# Side-chain changes in a minibinder against RsfS

The target was the ribosomal silencing factor RsfS from Cyanobacteriota.

Target sequence: MPDYTHSTPLAPSTVSTAVQTERSSPDQTRELALTIARAAEDRKGAEITILRVEEISYLADYFVIATGFSNVQVRAISRSIQDKVEEEWQRYPIRVEGLSEGNWVLQDYGEIIVHIFMPQEREFYNLEAFWGHAERIDFSPYPSMK

Starting binder sequence: MNKKEQVEAKGQKLLDKVHDELGYPPAEKGFKTDLDLLAGNIEDLVAAKGENSPESKDWLRKILKELEELAEMYIKFEKEKQAAQ

Structure prediction before any mutation:
Amino acid sequence: MPDYTHSTPLAPSTVSTAVQTERSSPDQTRELALTIARAAEDRKGAEITILRVEEISYLADYFVIATGFSNVQVRAISRSIQDKVEEEWQRYPIRVEGLSEGNWVLQDYGEIIVHIFMPQEREFYNLEAFWGHAERIDFSPYPSMK
Amino acid sequence: MNKKEQVEAKGQKLLDKVHDELGYPPAEKGFKTDLDLLAGNIEDLVAAKGENSPESKDWLRKILKELEELAEMYIKFEKEKQAAQ
């Protein structure tokens, strides 16, 4: 994938097109996954896991998986992710599934798929086992070191 | 058929197999989502590389293989869930 950034000095005669040109580079995709994980942590999501699946799946580059302990918390985690990603990245999910039930919410950001499960659903739909060969990305929600 | 339609056609055949084996399991939603994602991804690649490019042909082969693997995964999950009662 080419190393493209969206930032370019504007020519004097150019109408603004910045809204339509945002694309995630590989480094930006990893950072987006970290942003998502931090948003889940902000709502006390548990067992937050980032899997790098770029080499082994054509679904996405990363999966972000988190646990909420009630339907209300699963929906709150989902909302926190959407709000933070919109605020910091101006990105919106292509698709969100499962919000009404709140047992298993899926958010599709294209290069990243987010799964938010209640505990029983996470045990049955054990994506981590299926993708057990994926690299797990460690994250610190906030720098704990100064 | 174009490559998106080929992914969709294969996905429907796999979904029919899921229905034959398991009826309408809850995981059908997950499989349908994955199908839509893979069909969308091949469509984006074709838009960038051309329908008959070597890249698009290789992409299709790999995506169809992954779609089969995903169907098997969901069948396994549902069978294990039923066994756990």
């Amino acid at each position: 994938m080419p190393d493209y950034t969206h930032s370019t000095p504007l020519a004097p005669s150019t109408v603004s097109t910045a809204v339509q040109t945002e694309r995630s580079s590989p480094d930006q995709t990893r950072e987006l996954a970290l942003t998502i994980a931090r948003a889940a942590e902000d709502r006390k999501g548990a067992e937050i896991t980032i899997l790098r699946v770029e080499e082994i799946s054509y679904l996405a580059d990363y999966f972000v998986i988190a646990t909420g302990f009630s339907n209300v918390q699963v929906r709150a985690i989902s909302r926190s992710i959407q709000d933070k990603v919109e605020e910091e990245w101006q990105r919106y999910p292509i698709r969100v599934e499962g919000l009404s039930e709140g047992n298993w919410v899926l958010q599709d950001y294209g290069e990243i798929i987010v799964h938010i499960f209640m505990p029983q659903e996470r045990e049955f739909y054990n994506l981590e086992a299926f993708w057990g060969h994926a690299e797990r990305i460690d994250f610190s929600p906030y720098p704990s070191m100064k | 058929m174009n490559k998106k339609e080929q992914v969709e056609a294969k996905g429907q055949k796999l979904l029919d197999k899921v229905h034959d084996e398991l009826g309408y399991p809850p995981a059908e939603k997950g499989f349908k989502t994955d199908l839509d994602l893979l069909a969308g991804n091949i469509e984006d690649l074709v838009a960038a590389k051309g329908e008959n490019s070597p890249e698009s042909k290789d992409w299709l082969r790999k995506i169809l293989k992954e779609l089969e693997e995903l169907a098997e995964m969901y069948i396994k999950f549902e069978k294990e869930k039923q066994a756990a009662q």

Every structure here, and every gain, loss or tie, was computed rather than measured.

## 1. Y74F+E78D

In the binder's helix 3, Tyr74 grazed target Trp104, and Glu78 hydrogen-bonded to target Tyr125. This candidate underperformed the starting design in silico.

The binder shifted, placing Phe74 against target Tyr125 and Asp78 against target Phe124. Binder Tyr24, Pro26 and Ala27 gained contacts on the same patch, but binder Asp36 lost its salt bridge to target Arg95. The added packing may not have repaid the lost polar interactions.

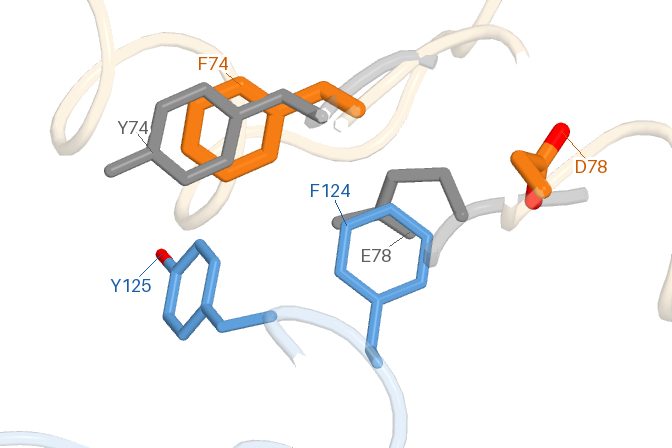
Y74F+E78D beside target Phe124 and Tyr125, with old side chains in gray, new ones in orange and target residues in blue. In every panel, a dashed line is a polar contact in that particular model; only those that persist from model to model count as bonds in the text.

## 2. K29T+L37P

Both changes fell in binder helix 2, where Lys29 brushed target Gly98 and Trp104, and Leu37 sat against target Leu59, Asp108 and Ile113. The pair underperformed the start by a wide margin.

No reliable binding arrangement emerged. Proline lacks the backbone NH that a helix needs, so distortion of helix 2 was a likely cause, although K29T may have contributed.

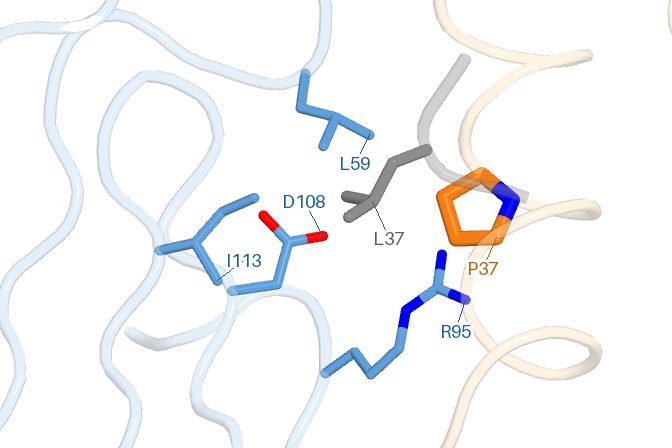
L37P with target Leu59, Arg95, Asp108 and Ile113.

## 3. W59L+F77K

Binder Trp59, early in helix 3, lay against target Tyr58, while binder Phe77, further along, met target Tyr125 and Asn126. In silico, replacing both gave a candidate that greatly underperformed the start.

The complex could not be modelled with confidence. Two aromatic contacts had been altered together, one to a charged side chain that is costly to bury, and this candidate could not separate their effects.

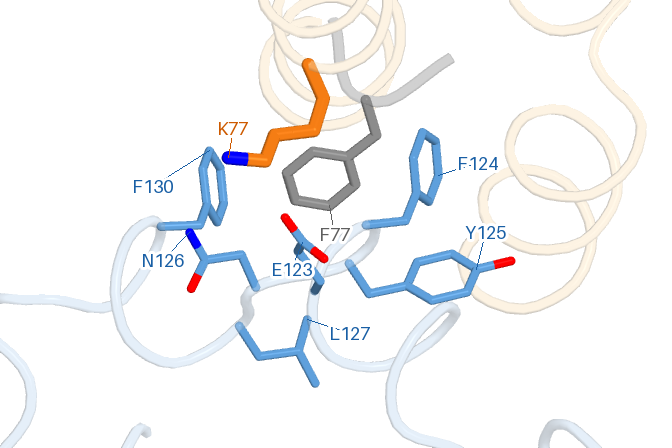
F77K near target Phe124, Tyr125, Asn126 and Phe130.

## 4. D34P+M73I

Asp34 in binder helix 2 contacted target Leu59, and Met73 in helix 3 rested on target Leu127 and Phe130. The variant underperformed the start heavily.

Its placement on the target was uncertain. Proline could have disrupted helix 2, and branched isoleucine may have fitted poorly where flexible methionine had been.

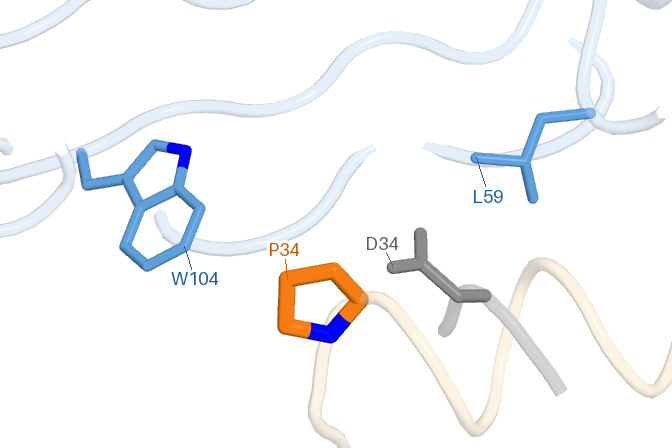
D34P alongside target Leu59 and Trp104.

## 5. D34F+L70Y

Binder Asp34 and Leu70 approached target Leu59 from helices 2 and 3, respectively. With both made aromatic, the design strongly underperformed the start in silico.

There was no trustworthy complex to inspect. Two large rings aimed at the same leucine plausibly overcrowded the site.

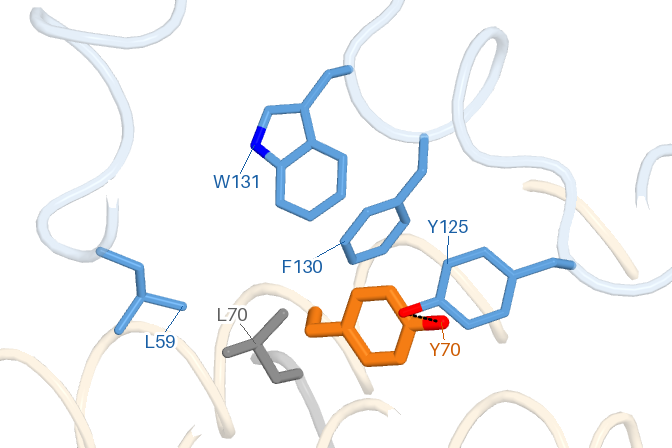
L70Y with target Leu59, Tyr125, Phe130 and Trp131.

## 6. L37I+D44R

On binder helix 2, Leu37 touched target Leu59, Asp108 and Ile113, whereas Asp44 had no consistent partner. This candidate far outperformed the start in silico and became the running best.

In a shifted pose, Ile37 fitted against target Leu59, Arg95, Leu106 and Ile113. Its branched shape may have suited this strand surface better. The contacts did not explain any benefit from Arg44, which sat near the like-charged target Arg95, and binder Asp36 lost its salt bridge to that residue. Neither change could be credited alone.

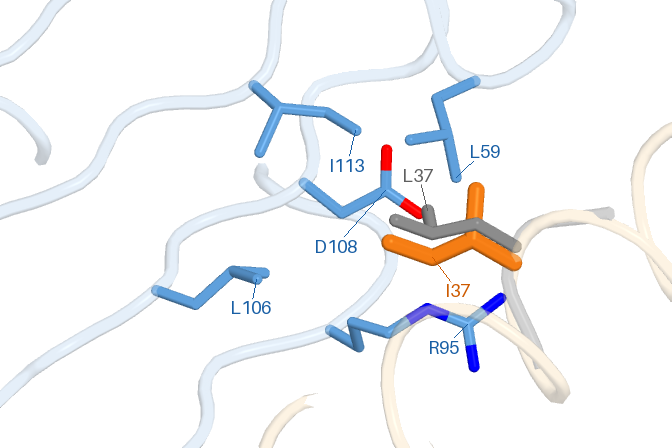
L37I among target Leu59, Arg95, Leu106, Asp108 and Ile113.

## 7. A48H+K81M

Ala48 in binder helix 2 made no lasting target contact, and Lys81 in helix 3 leaned on target Phe124. The candidate roughly matched the running best and was not kept.

His48 only skimmed target Val19, while Met81 preserved the Phe124 contact. That suggested lysine's hydrocarbon stem mattered more here than its charge.

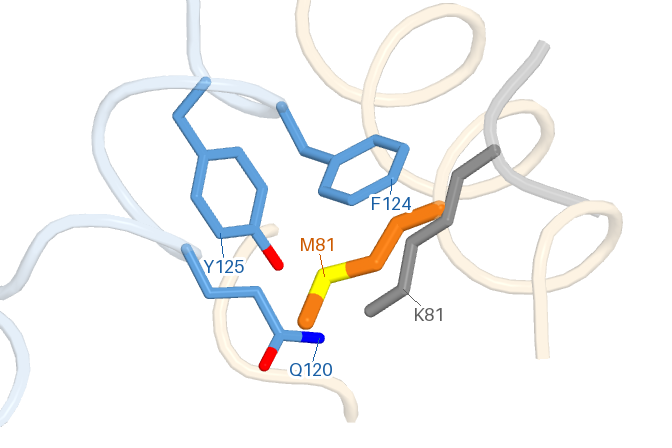
K81M near target Gln120, Phe124 and Tyr125.

## 8. E66Q+L70F

In binder helix 3, Glu66 lay against target Ser57 and Tyr58, hydrogen-bonding to the serine and to the tyrosine's backbone. Binder Leu70 touched target Leu59. This pair probably underperformed the running best, which stayed in place.

The pose moved, and Phe70 reached target Leu59, Phe130 and Trp131. Gln66 bonded to the backbone of target Ile56 and Tyr58 but no longer to Ser57, hinting that this loop preferred a carboxylate to an amide.

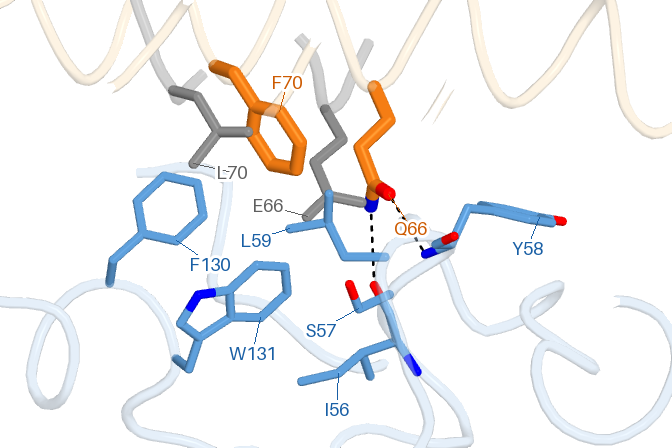
E66Q+L70F with target Ile56, Ser57, Tyr58, Leu59, Phe130 and Trp131.

## 9. E69V+K81T

Also in binder helix 3, Glu69 made glancing contact with target Phe130, and Lys81 rested against target Phe124. The result severely underperformed the running best in silico.

No dependable pose was found. Valine and threonine both branch near the backbone and favor helices less than the residues they replaced, so helix 3 may have been destabilized.

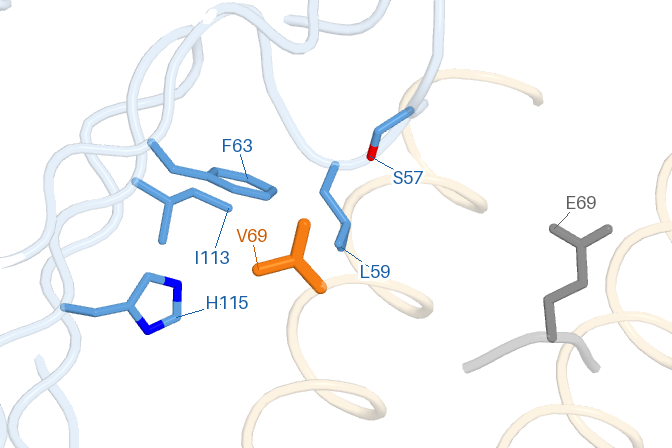
E69V shown with target Ser57, Leu59, Phe63, Ile113 and His115.

## 10. D36E+L38R

In binder helix 2, Asp36 now only brushed target Arg95, while Leu38 nestled against target Tyr58 and Leu59. Against the running best, this candidate underperformed by a large margin.

The binder could not be placed reliably. Putting a charged arginine against a hydrophobic patch seemed a likelier cause than lengthening an acid, though neither was tried alone.

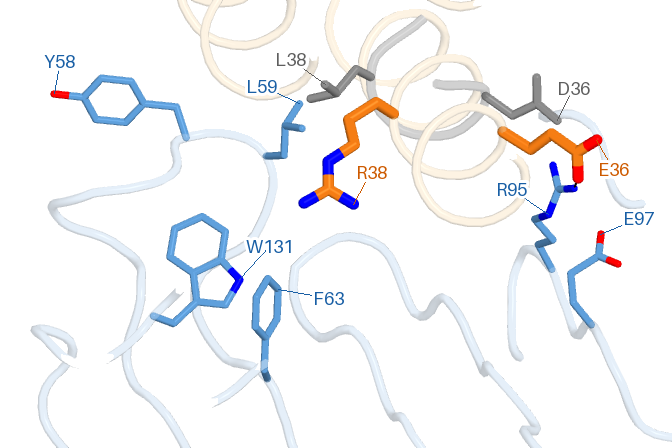
D36E+L38R with target Tyr58, Leu59, Arg95 and Glu97.

## 11. P26S+D36W

Pro26, at the start of binder helix 2, lightly touched target Tyr125, as binder Asp36 did target Arg95. The combination underperformed the running best in silico.

Ser26 met target Phe124 and made a backbone hydrogen bond to target Tyr125. Trp36 lay against target Glu97, while binder Ile37 lost contact with target Arg95. Replacing an acid with a bulky ring beside that arginine may have outweighed the new contacts.

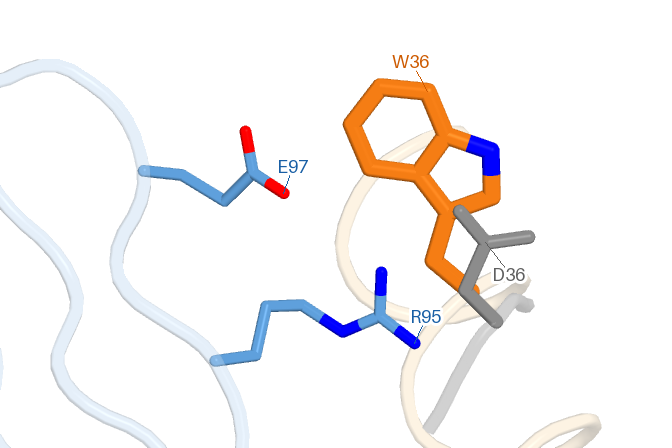
D36W beside target Arg95 and Glu97.

## 12. Y24D+A48K

Neither Tyr24, in a binder loop, nor Ala48, in helix 2, had a persistent target contact. The candidate outperformed the running best in silico, and both changes were carried forward.

The pose shifted, yet Asp24 and Lys48 also lacked steady partners, so direct contacts did not explain the gain. An acid near a helix's start and a base near its end can stabilize it, which was one possibility.

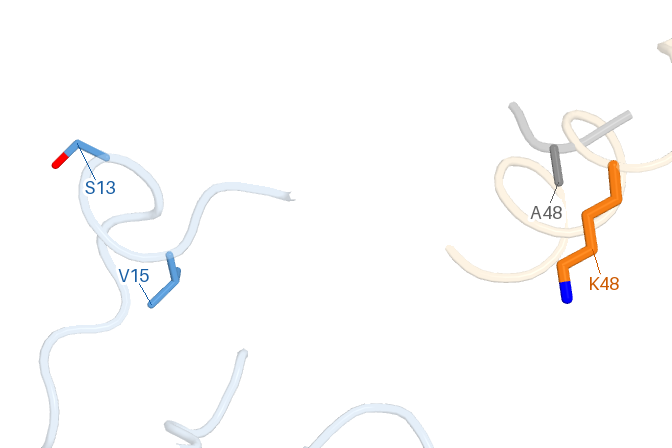
A48K shown with target Ser13 and Val15.

## 13. I37V+Y74F

Binder Ile37 in helix 2 now contacted target Leu59, Arg95, Asp108 and Ile113, and Tyr74 in helix 3 grazed target Trp104. Trimming both side chains produced a design that greatly underperformed the new running best.

The binder moved, and Val37 retained only target Leu59 and Ile113, while Phe74 met target Trp104 and Tyr125. Valine may have been too short to fill the site. However, Y74F had also appeared in candidate 1 and could have shared the blame.

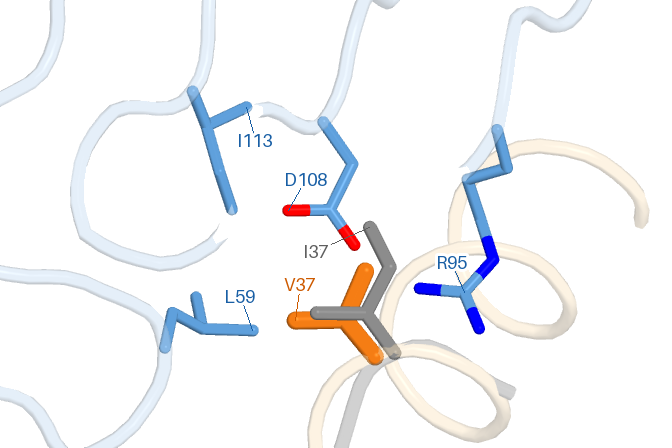
I37V among target Leu59, Arg95, Asp108 and Ile113.

## 14. D36I+E66Y

Asp36 in binder helix 2 lay just within reach of target Arg95, and Glu66 in helix 3 hydrogen-bonded to target Ser57 and the Tyr58 backbone. In silico, this candidate underperformed the running best substantially.

Ile36 remained marginal. Tyr66 bonded to Ser57 and touched Tyr58 but lost the backbone bond. As the pose shifted, binder Pro26 and Lys29 gained contacts, Thr33 and Ile37 lost some, and Leu70 traded target Leu59 for Phe130. The large ring may have upset the fit against the target loop.

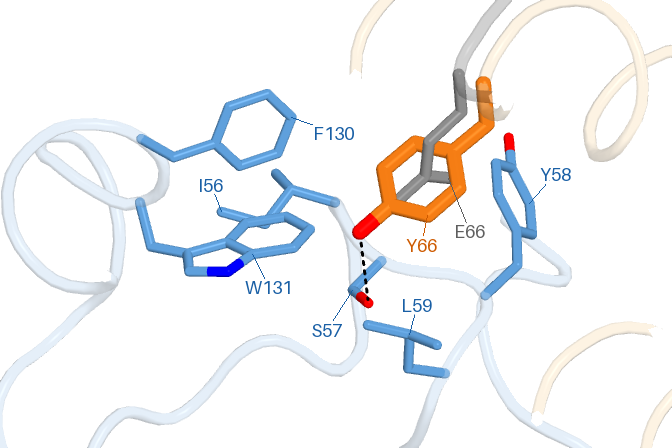
E66Y with target Ile56, Ser57, Tyr58 and Leu59.

## 15. W59L+E78F

In binder helix 3, Trp59 rested on target Tyr58, and Glu78 both touched and hydrogen-bonded to target Tyr125. This pair outperformed the running best in silico and replaced it.

Binder Leu59 kept the Tyr58 contact, while Phe78 lay against target Phe124 and Tyr125. The pose adjusted, bringing binder Pro26 to those same rings and Lys29 to target Trp104. Binder Thr33, Ile37 and Ile63 lost contact with target Leu106, Asp108 and Tyr58, respectively.

Aromatic packing plausibly helped, though the changes were not separated. Tolerance of W59L here also pointed toward F77K as the problem in candidate 3, albeit in a different background.

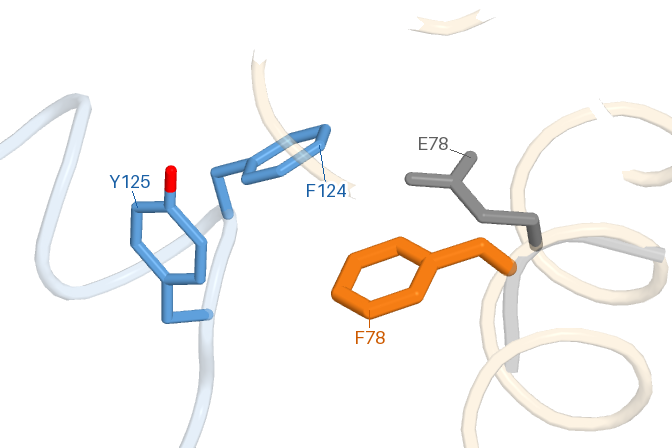
E78F beside target Phe124 and Tyr125.

## 16. P26L+T33F

On binder helix 2, Pro26 touched target Phe124 and made a backbone hydrogen bond to target Tyr125, while Thr33 contacted target Trp104. The variant underperformed the running best by a long way.

Phe33 reached target Trp104, Leu106 and His115. Leu26 kept the Phe124 contact but lost the hydrogen bond, and binder Phe78 parted from Tyr125. The extra bulk may have kept this end of helix 2 from seating well.

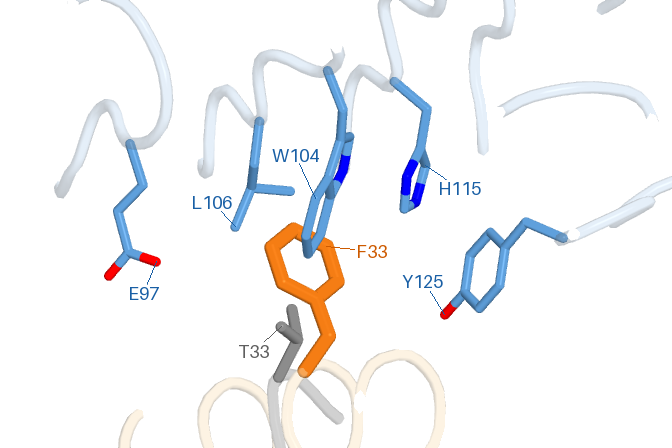
T33F near target Trp104, Leu106 and His115.

## 17. N41L+E55D

Asn41 in binder helix 2 hydrogen-bonded to the backbone of target Tyr58 and Leu59, whereas Glu55 in helix 3 had no regular target partner. This candidate sharply underperformed the running best in silico.

The prediction gave no convincing complex. Leucine's side chain cannot form hydrogen bonds, so leaving the target backbone unsatisfied was the likelier cause, though E55D could not be excluded.

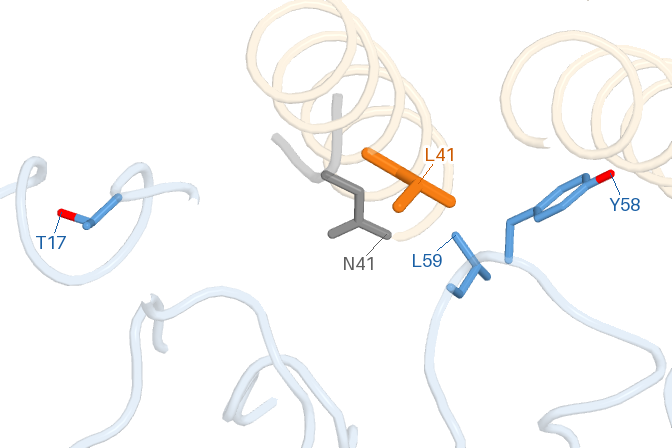
N41L with target Thr17, Tyr58 and Leu59.

## 18. G30L+Y74V

Gly30 in binder helix 2 faintly contacted target Trp104 and Tyr125, and Tyr74 in helix 3 sat against target Phe130. The candidate performed on a par with the running best and was not adopted.

Leu30 reached target Tyr125 and Phe130, and Val74 still touched Phe130, but binder Phe78 lost its Tyr125 contact. These gains and losses may have cancelled out.

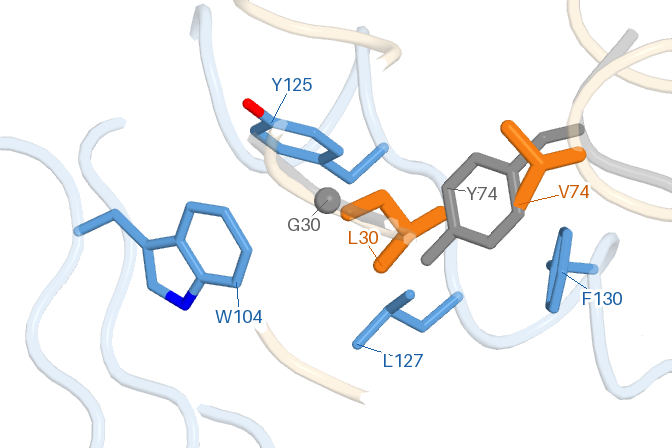
G30L+Y74V among target Trp104, Tyr125, Leu127 and Phe130.

## The overall best and what the predictions favor

Candidate 15 was the overall best, carrying Y24D+L37I+D44R+A48K+W59L+E78F. It far outperformed the start in silico, and its interface was predicted with confidence.

Final binder sequence: MNKKEQVEAKGQKLLDKVHDELGDPPAEKGFKTDLDILAGNIERLVAKKGENSPESKDLLRKILKELEELAEMYIKFFKEKQAAQ

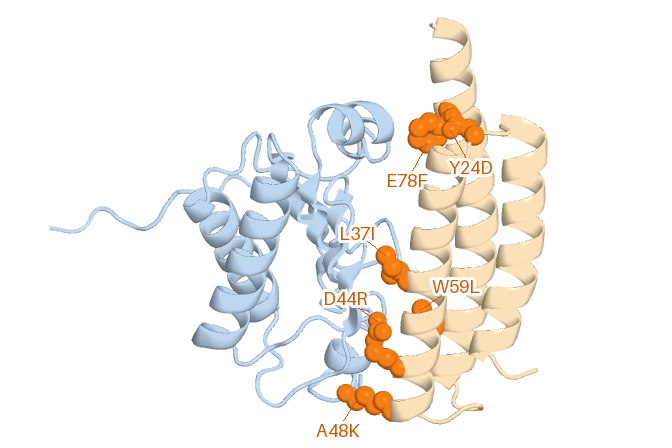
The final complex, with the target in pale blue, the binder in pale orange and side chains that differ from the start as orange spheres.

Because the changes came in pairs, preferences at single positions remain inferences. At the target's Ser57 to Leu59 loop, the predictions favor hydrogen bonding surrounded by hydrophobic packing. Binder Asn41 and Glu66 supplied the bonds, while Leu38 and Lys62 covered target Tyr58. Leucine was enough at binder position 59.

Along the target's strands, they favor a medium-sized aliphatic residue at binder position 37, with isoleucine in the best designs. They also favor keeping the small binder Thr33 by target Trp104, and binder Asp36, which again formed a salt bridge with target Arg95 in the final model.

Over target Phe124, Tyr125, Phe130 and Trp131, they favor a broad hydrophobic face, built here from binder Leu70, Met73, Tyr74, Phe77 and Phe78. Binder Pro26 and a long side chain at position 81 flanked target Phe124.

For better predicted binding, the things to avoid are proline in the middle of helix 2, charges at hydrophobic binder positions 38 and 77, large rings at 33, 34 and 36, and loss of the hydrogen bonds from 41 and 66. Several candidates gained contacts and still underperformed, so the predictions favor added packing only when the existing fit can accommodate it.